Designing a small helical binder for ribonuclease P protein

A lone phenylalanine on a helix stands out in this site, a hydrophobic ring amid arginines and lysines, with strands and loops alongside. It belongs to the ribonuclease P protein component from Actinomycetes. All structures and binding effects described here are computed, and none has been measured.

Target sequence: MLTRAHRLVNPLDFRRVVRRGDRYSGKYVTVHVLAREGQGGESSSVASIPQARAGFVVSKAVGGAVIRNRVKRRLRALVSTTNLEPGVDIVIRAAPSCSGASFGQLEAELRRLLHKATTS

Starting binder: GLSIKELFREALDDASDEDIDMEEFAEILAELFEENPDIDVFLKKAWKYIEKKIDNPDEREDVFYEVMEAADELLQ

This is the structural model for those sequences.
């Protein structure tokens, strides 16, 4: 089942995804993916959390805050139109090269990396 | 290498457009880090301070990530 991503806002979940998630790197972005506990099989206390959640990070090496905010908005727009597997948390980190990428380049790379994450 | 305050100060460099005293910010983060040996407790308190000082939610996330990376570097 494909769902729209919710914003990942809990800082401890953010850290958990970055540290413990599977990492998939491209030229412009790195994607961290972690399946939430309680997903997969038996019911659990958290089994009713269906939507994917996404957080976005832009490294300071990309540039100043104005540049980084622009990059983050582009990535958020791309993810908001991407169908994601339910029950996963995703953090997308922009590499320094991301500011020079076209929208189409970012879209193609994000689709490729997210596909790798779902095919295990 | 760098002191705890200096590492957080570098992490905060250009992290937000908001008019924030980054030297004071770094000093508070350094104090929080020294007072909280459990890094998850530190990060919870750091996040609350970030929420207090930064209004833009997108900038909060960027600042938090840099603080988290700096804290992880200090623990290595």
């Amino acid at each position: 089942m494909l769902t729209r991503a919710h914003r990942l806002v809990n800082p401890l979940d953010f850290r958990r995804v970055v540290r413990r998630g599977d990492r998939y790197s491209g030229k412009y972005v790195t994607v961290h993916v972690l399946a939430r506990e309680g997903q997969g099989g038996e019911s659990s206390s958290v089994a009713s959390i269906p939507q994917a959640r996404a957080g976005f990070v832009v490294s300071k090496a990309v540039g100043g805050a104005v540049i980084r905010n622009r990059v983050k908005r582009r990535l958020r727009a791309l993810v908001s139109t991407t169908n994601l597997e339910p029950g996963v948390d995703i953090v997308i980190r922009a590499a320094p090269s991301c500011s020079g990428a076209s929208f189409g380049q970012l879209e193609a790379e994000l689709r490729r990396l997210l596909h790798k994450a779902t095919t295990s | 290498g760098l002191s705890i305050k200096e590492l957080f100060r570098e992490a905060l460099d250009d992290a937000s457009d908001e008019d924030i005293d980054m030297e004071e910010f770094a000093e508070i983060l350094a104090e929080l880090f020294e007072e909280n040996p459990d890094i998850d407790v530190f990060l919870k308190k750091a996040w609350k301070y970030i929420e207090k000082k930064i209004d833009n939610p997108d900038e909060r996330e960027d600042v938090f990530y840099e603080v988290m990376e700096a804290a992880d570097e200090l623990l290595q």

The 76-residue binder starts with no reliable docked position. Each candidate adds one binder mutation to the working design, meaning the best design so far, and is compared with it.

1. E10K reverses a charge in helix 1, where the glutamate has no dependable contacts to assess. Computed against the working design, it is flat for binding. The binder still finds no convincing placement, so the glutamate stays.

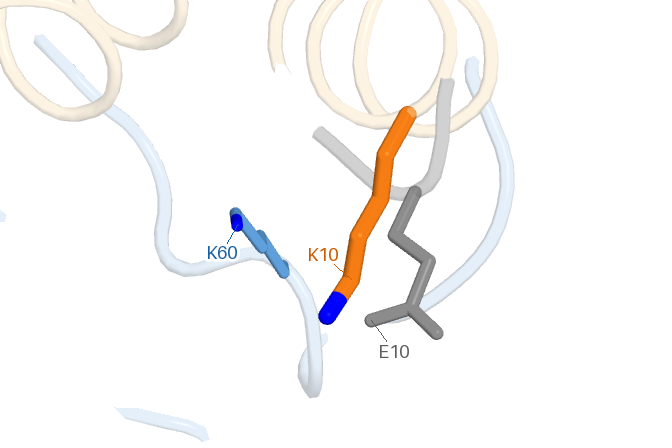
E10K near target K60, with the old side chain gray, the new one orange and target residues blue. Dashes in these pictures mark polar contacts in a single prediction; the description keeps to bonds found in a majority of the models.

2. E66Y replaces a helix 4 glutamate in the still unplaced binder. With it in place, the binder is predicted to bind far better. The tyrosine rests against target S59, and its broad ring probably helps settle the helix into one position. This becomes the working design.

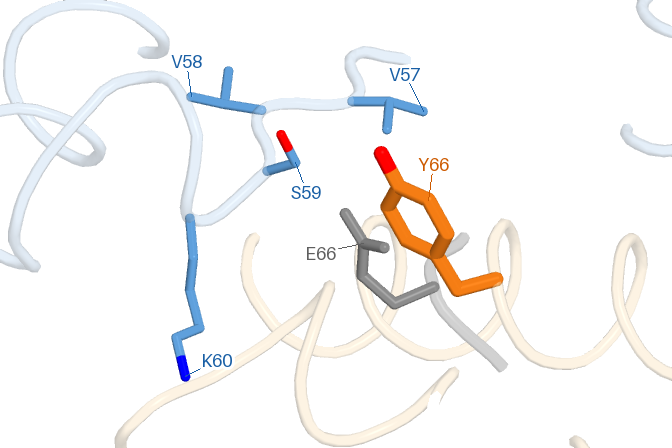
E66Y with target V57, V58, S59 and K60.

3. E61V removes a helix 4 glutamate that forms salt bridges with target R7, K72 and R76. The predicted call is greatly reduced binding. The complex loses its defined arrangement, presumably because a short, branched hydrocarbon cannot reach or hydrogen-bond into this polar region.

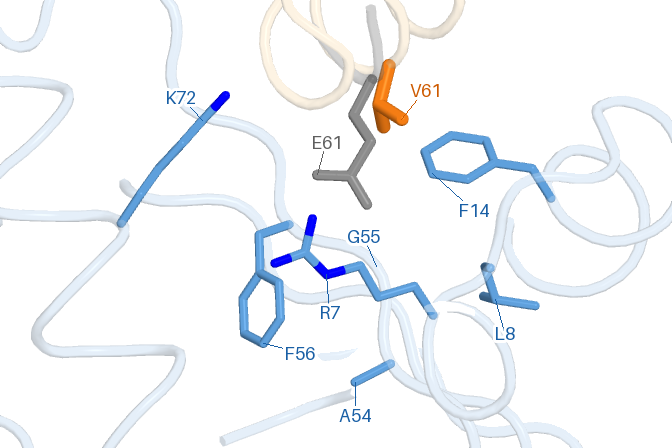
E61V with target R7, L8, F14, G55, F56 and K72.

4. E59N changes a helix 4 glutamate with no persistent target contact. Carrying it, the binder is expected to attach more firmly. The asparagine hydrogen-bonds to target K72, which may explain the gain. Its neighbors shift too: binder D58 packs against target R76 instead of K72, and binder E61 gives up its K72 salt bridge while meeting target F14. N59 is carried forward.

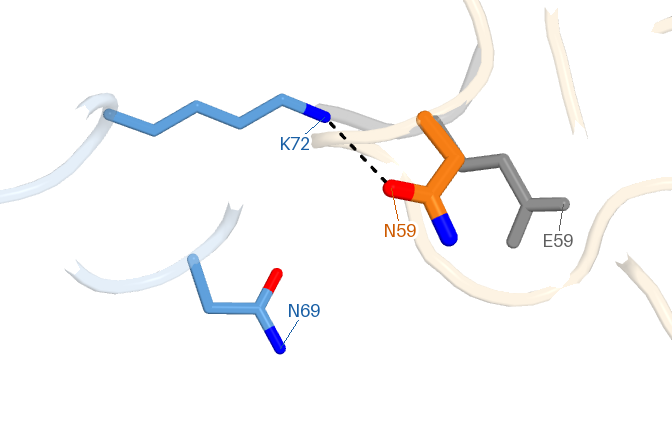
E59N with target N69 and K72.

5. E69V swaps another helix 4 glutamate that has no steady partner at this stage. In this binder, it is a neutral change for predicted binding. Valine makes no lasting contact either, so E69 remains.

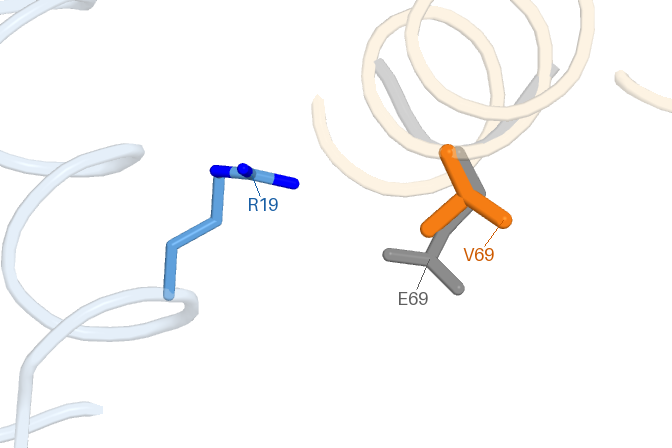
E69V with target R19.

6. D17Q alters a loop aspartate that forms a salt bridge with target R68. This variant is dropped, with much weaker binding predicted. Glutamine merely lies against R68, and a new contact between binder P57 and target R7 does not compensate. Losing the charge pair probably contributes, as may the extra length.

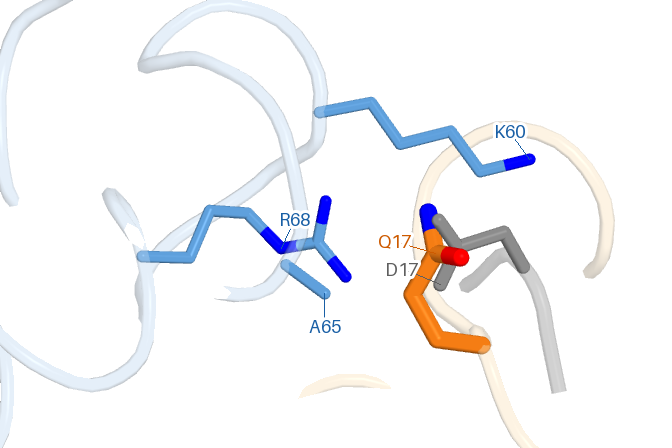
D17Q with target K60, A65 and R68.

7. F64Y adds a hydroxyl to a helix 4 ring that sits on target P11 and F14. The computed effect on binding is flat. Tyrosine keeps that packing and hydrogen-bonds to the P11 backbone, but the bond may only repay the cost of taking the hydroxyl out of water. The working design is unchanged.

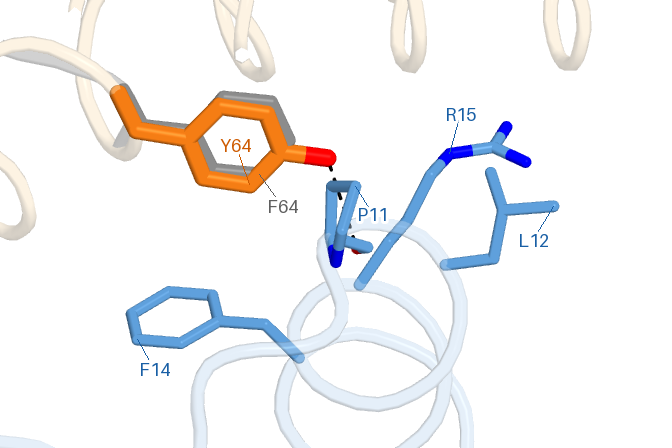
F64Y with target P11, L12, F14 and R15.

8. D40W replaces a helix 3 aspartate that touches target L12 and pairs with R15. With tryptophan there, the binder is expected to bind far worse. No reliable docking remains, suggesting that the indole is too bulky for this spot, on top of removing the charge.

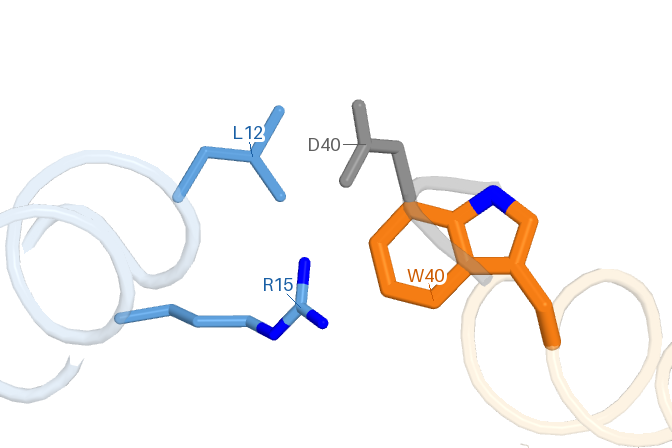
D40W laid onto the earlier design's pose, with target L12 and R15.

9. F64L exchanges the ring lying on target P11 and F14 for an aliphatic side chain. The prediction here is enhanced binding. Leucine keeps both partners, and binder W47 now reaches target V9, although binder D40 loses its salt bridge to target R15. The smaller residue may let helices 3 and 4 seat more snugly. L64 joins the working design.

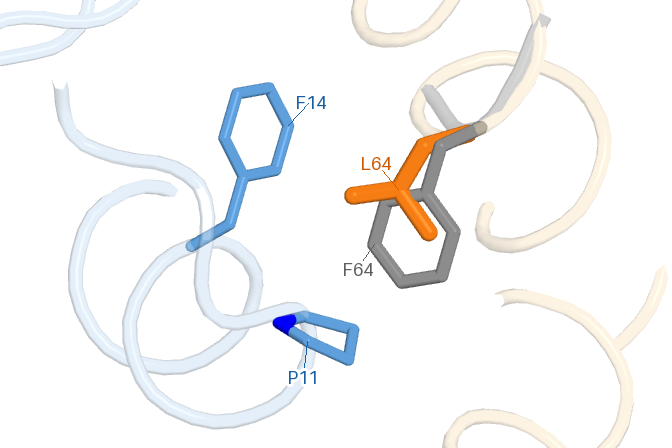
F64L with target P11 and F14.

10. D14A trims a helix 1 aspartate whose backbone hydrogen-bonds to the backbone of target K60. Carrying alanine, the binder should attach about as firmly in the model. The bond survives, as one would expect when no side chain is involved. D14 is retained.

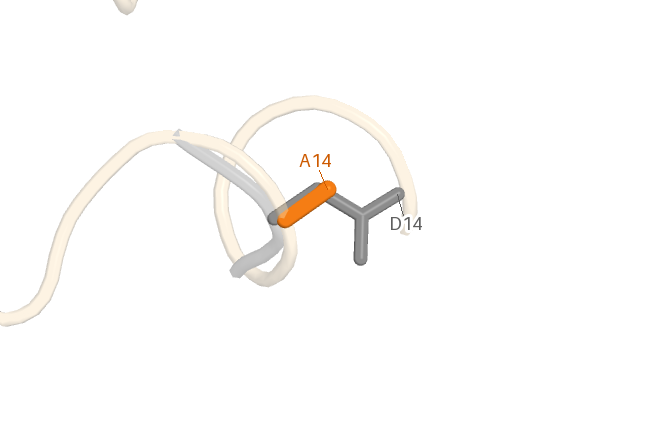
D14A, with no target residue close enough to be drawn.

11. D13W enlarges the neighboring aspartate, which also uses its backbone to bond with target K60. The mutation is a setback for predicted binding. Tryptophan preserves the bond and adds packing against K60, so the contacts do not explain the decline. Losing an acid beside such a basic surface is one possibility.

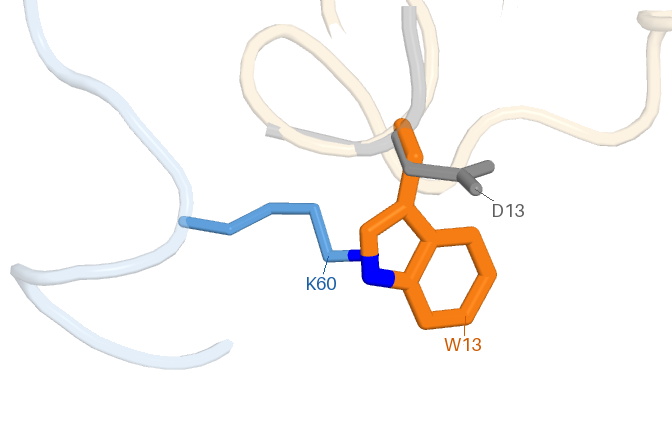
D13W with target K60.

12. D17E lengthens the loop acid paired with target R68 by one methylene. The variant is set aside, as it is predicted to bind worse. The salt bridge persists, glutamate touches target A65, and binder L43 meets target L12, but binder Y66 loses a hydrogen bond it has been making to target S59. The longer reach seems to nudge the interface out of register.

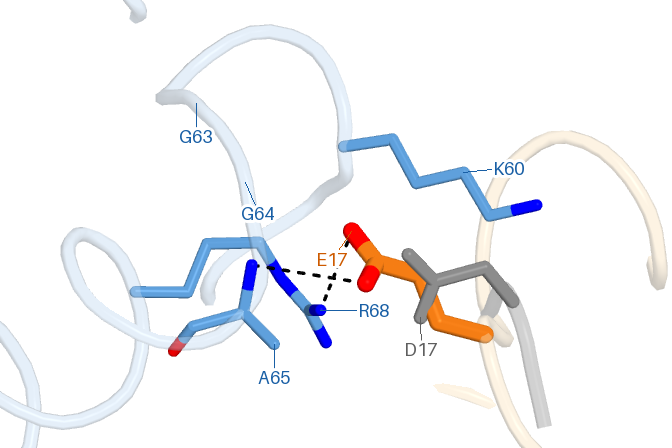
D17E with target K60, G63, G64, A65 and R68.

13. D62F replaces a helix 4 aspartate that packs against target V58, hydrogen-bonds to its backbone and pairs with K72. Computed against the working design, it is strongly negative for binding. The binder no longer docks convincingly. A phenyl ring can make neither polar interaction and probably crowds the space.

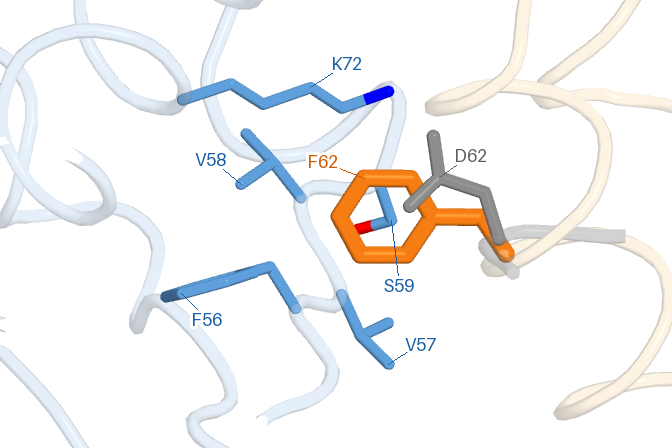
D62F laid onto the earlier design's pose, with target F56, V57, V58, S59 and K72.

14. L43F enlarges a helix 3 leucine resting on target R15. With this mutation, the modelled binder binds worse. Phenylalanine still touches R15, but binder I39 no longer does, so the ring may be displacing a useful neighbor.

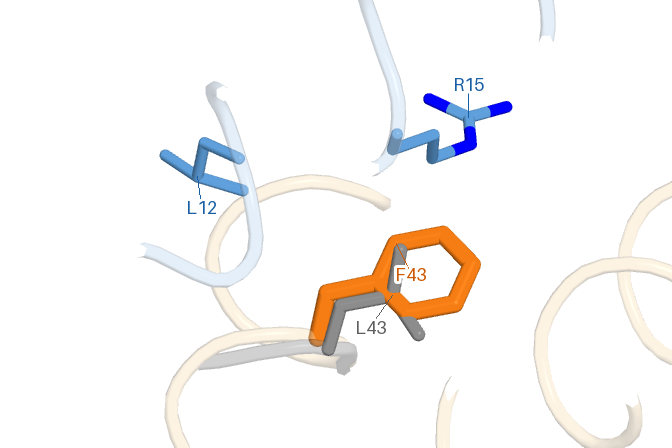
L43F with target L12 and R15.

15. Y65E removes a helix 4 tyrosine that packs against target F14, V18, V57 and R93 and hydrogen-bonds to R93. The call is sharply reduced binding in the prediction, and the docked arrangement becomes uncertain. An acid might suit R93, but it probably cannot replace the ring's coverage of the hydrophobic patch.

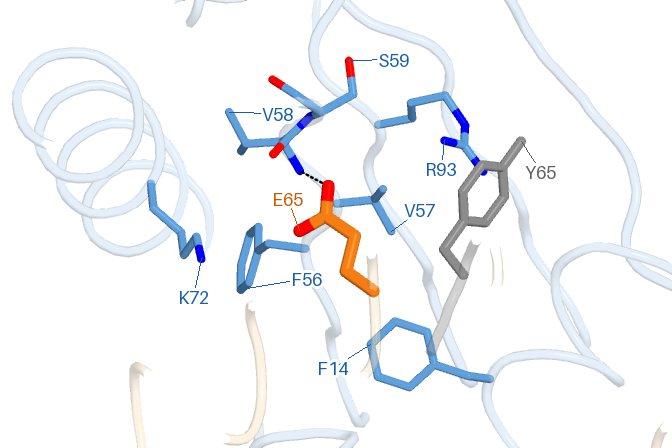
Y65E with target F14, F56, V57, V58 and R93.

16. L64I substitutes an isomer for the leucine on target P11 and F14. Carrying it, the binder is predicted to attach much less firmly. Isoleucine keeps P11 but loses F14, while binder D58 picks up packing with target K72. Branching next to the backbone seems a poor fit, since leucine, phenylalanine and tyrosine all branch farther out and all reach F14.

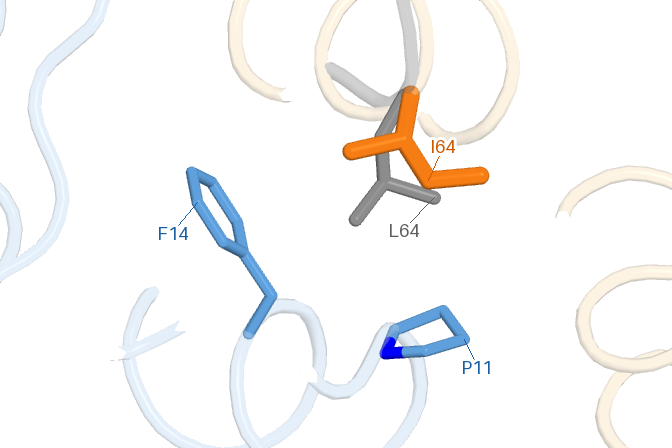
L64I with target P11 and F14.

17. E61Q neutralizes a glutamate that now pairs with target R7, packs against F14, G55 and F56, and hydrogen-bonds to the F56 backbone. For predicted binding, the change is neutral. Glutamine bonds to the backbones of target L8 and F56 and still touches F14, though binder W47 loses target V9. Set beside the valine result, this suggests that length and hydrogen bonding matter more than charge. E61 stays.

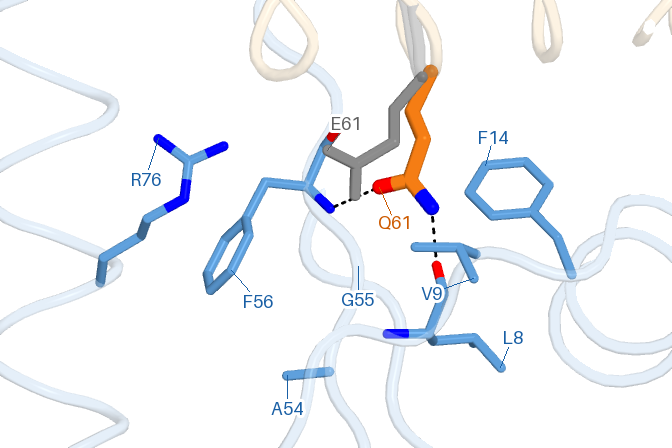
E61Q with target L8, V9, F14, G55, F56 and R76.

18. W47M replaces the helix 3 tryptophan spanning target V9 and P11. This variant is dropped for weaker predicted binding. Methionine reaches only P11, probably being too narrow to cover both. Elsewhere, binder P57 meets target R7, binder D58 shifts its packing from target R76 to K72, and binder E61 stops packing on target F56.

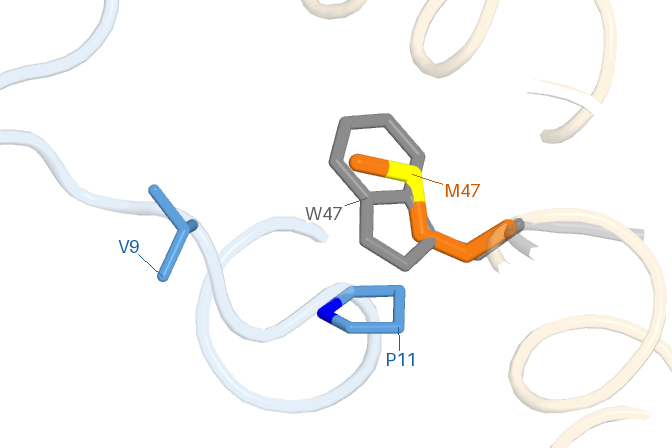
W47M with target V9 and P11.

19. D17S puts a small neutral residue in place of the loop aspartate paired with target R68. Against the working design, it computes as negative for binding. Serine hydrogen-bonds to R68, but the salt bridge is gone, as is the bond from binder Y66 to target S59. Together with glutamine and glutamate, this suggests the position needs both a negative charge and a short reach.

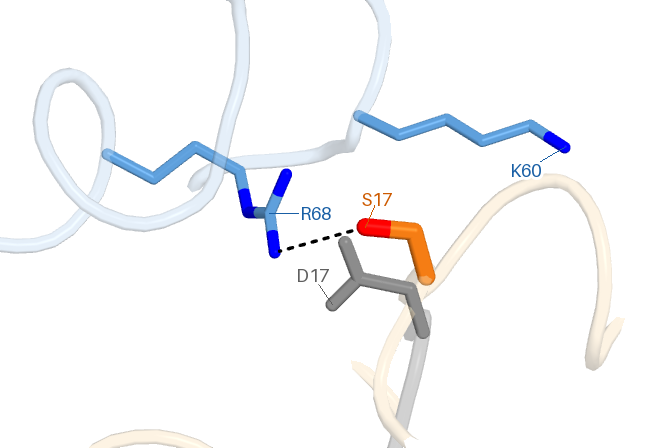
D17S with target K60 and R68.

The best design overall is candidate 9, which combines E66Y, E59N and F64L. It has a confidently modelled interface and is predicted to bind far better than the start.

Final binder: GLSIKELFREALDDASDEDIDMEEFAEILAELFEENPDIDVFLKKAWKYIEKKIDNPDNREDVLYYVMEAADELLQ

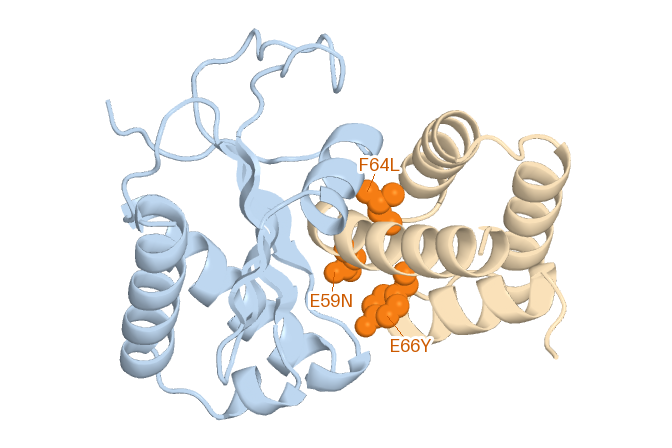
The final complex, with the target pale blue, the binder pale orange and side chains that differ from the start shown as orange spheres.

The predictions favor a binder whose helix 4 carries the interface with well-fitted hydrophobic residues. That means tyrosine at 65 over target F14, V18, V57 and R93, leucine at 64 on target P11 and F14, and tyrosine at 66 against target S59. Helix 3 supports it with the broad W47 across target V9 and P11 and the compact L43 on target R15.

Around that core, they favor polar side chains of the right length: aspartate at 17 for target R68, aspartate at 62 for target K72 and the V58 backbone, asparagine at 59 for K72, and glutamate or glutamine at 61 for the target's F56 backbone. In the final model, binder D58 also pairs with target R7 and R76, and binder E69 and D72 with target R19, though the value of these pairs is not established.

The models argue against bulky aromatics at binder positions 13, 40, 43 and 62, valine at 61, isoleucine at 64, and giving up the rings at 47 and 65. Basic as this target is, an acid is not always preferred: every retained mutation leaves a neutral side chain, and those at 59 and 66 replace glutamates.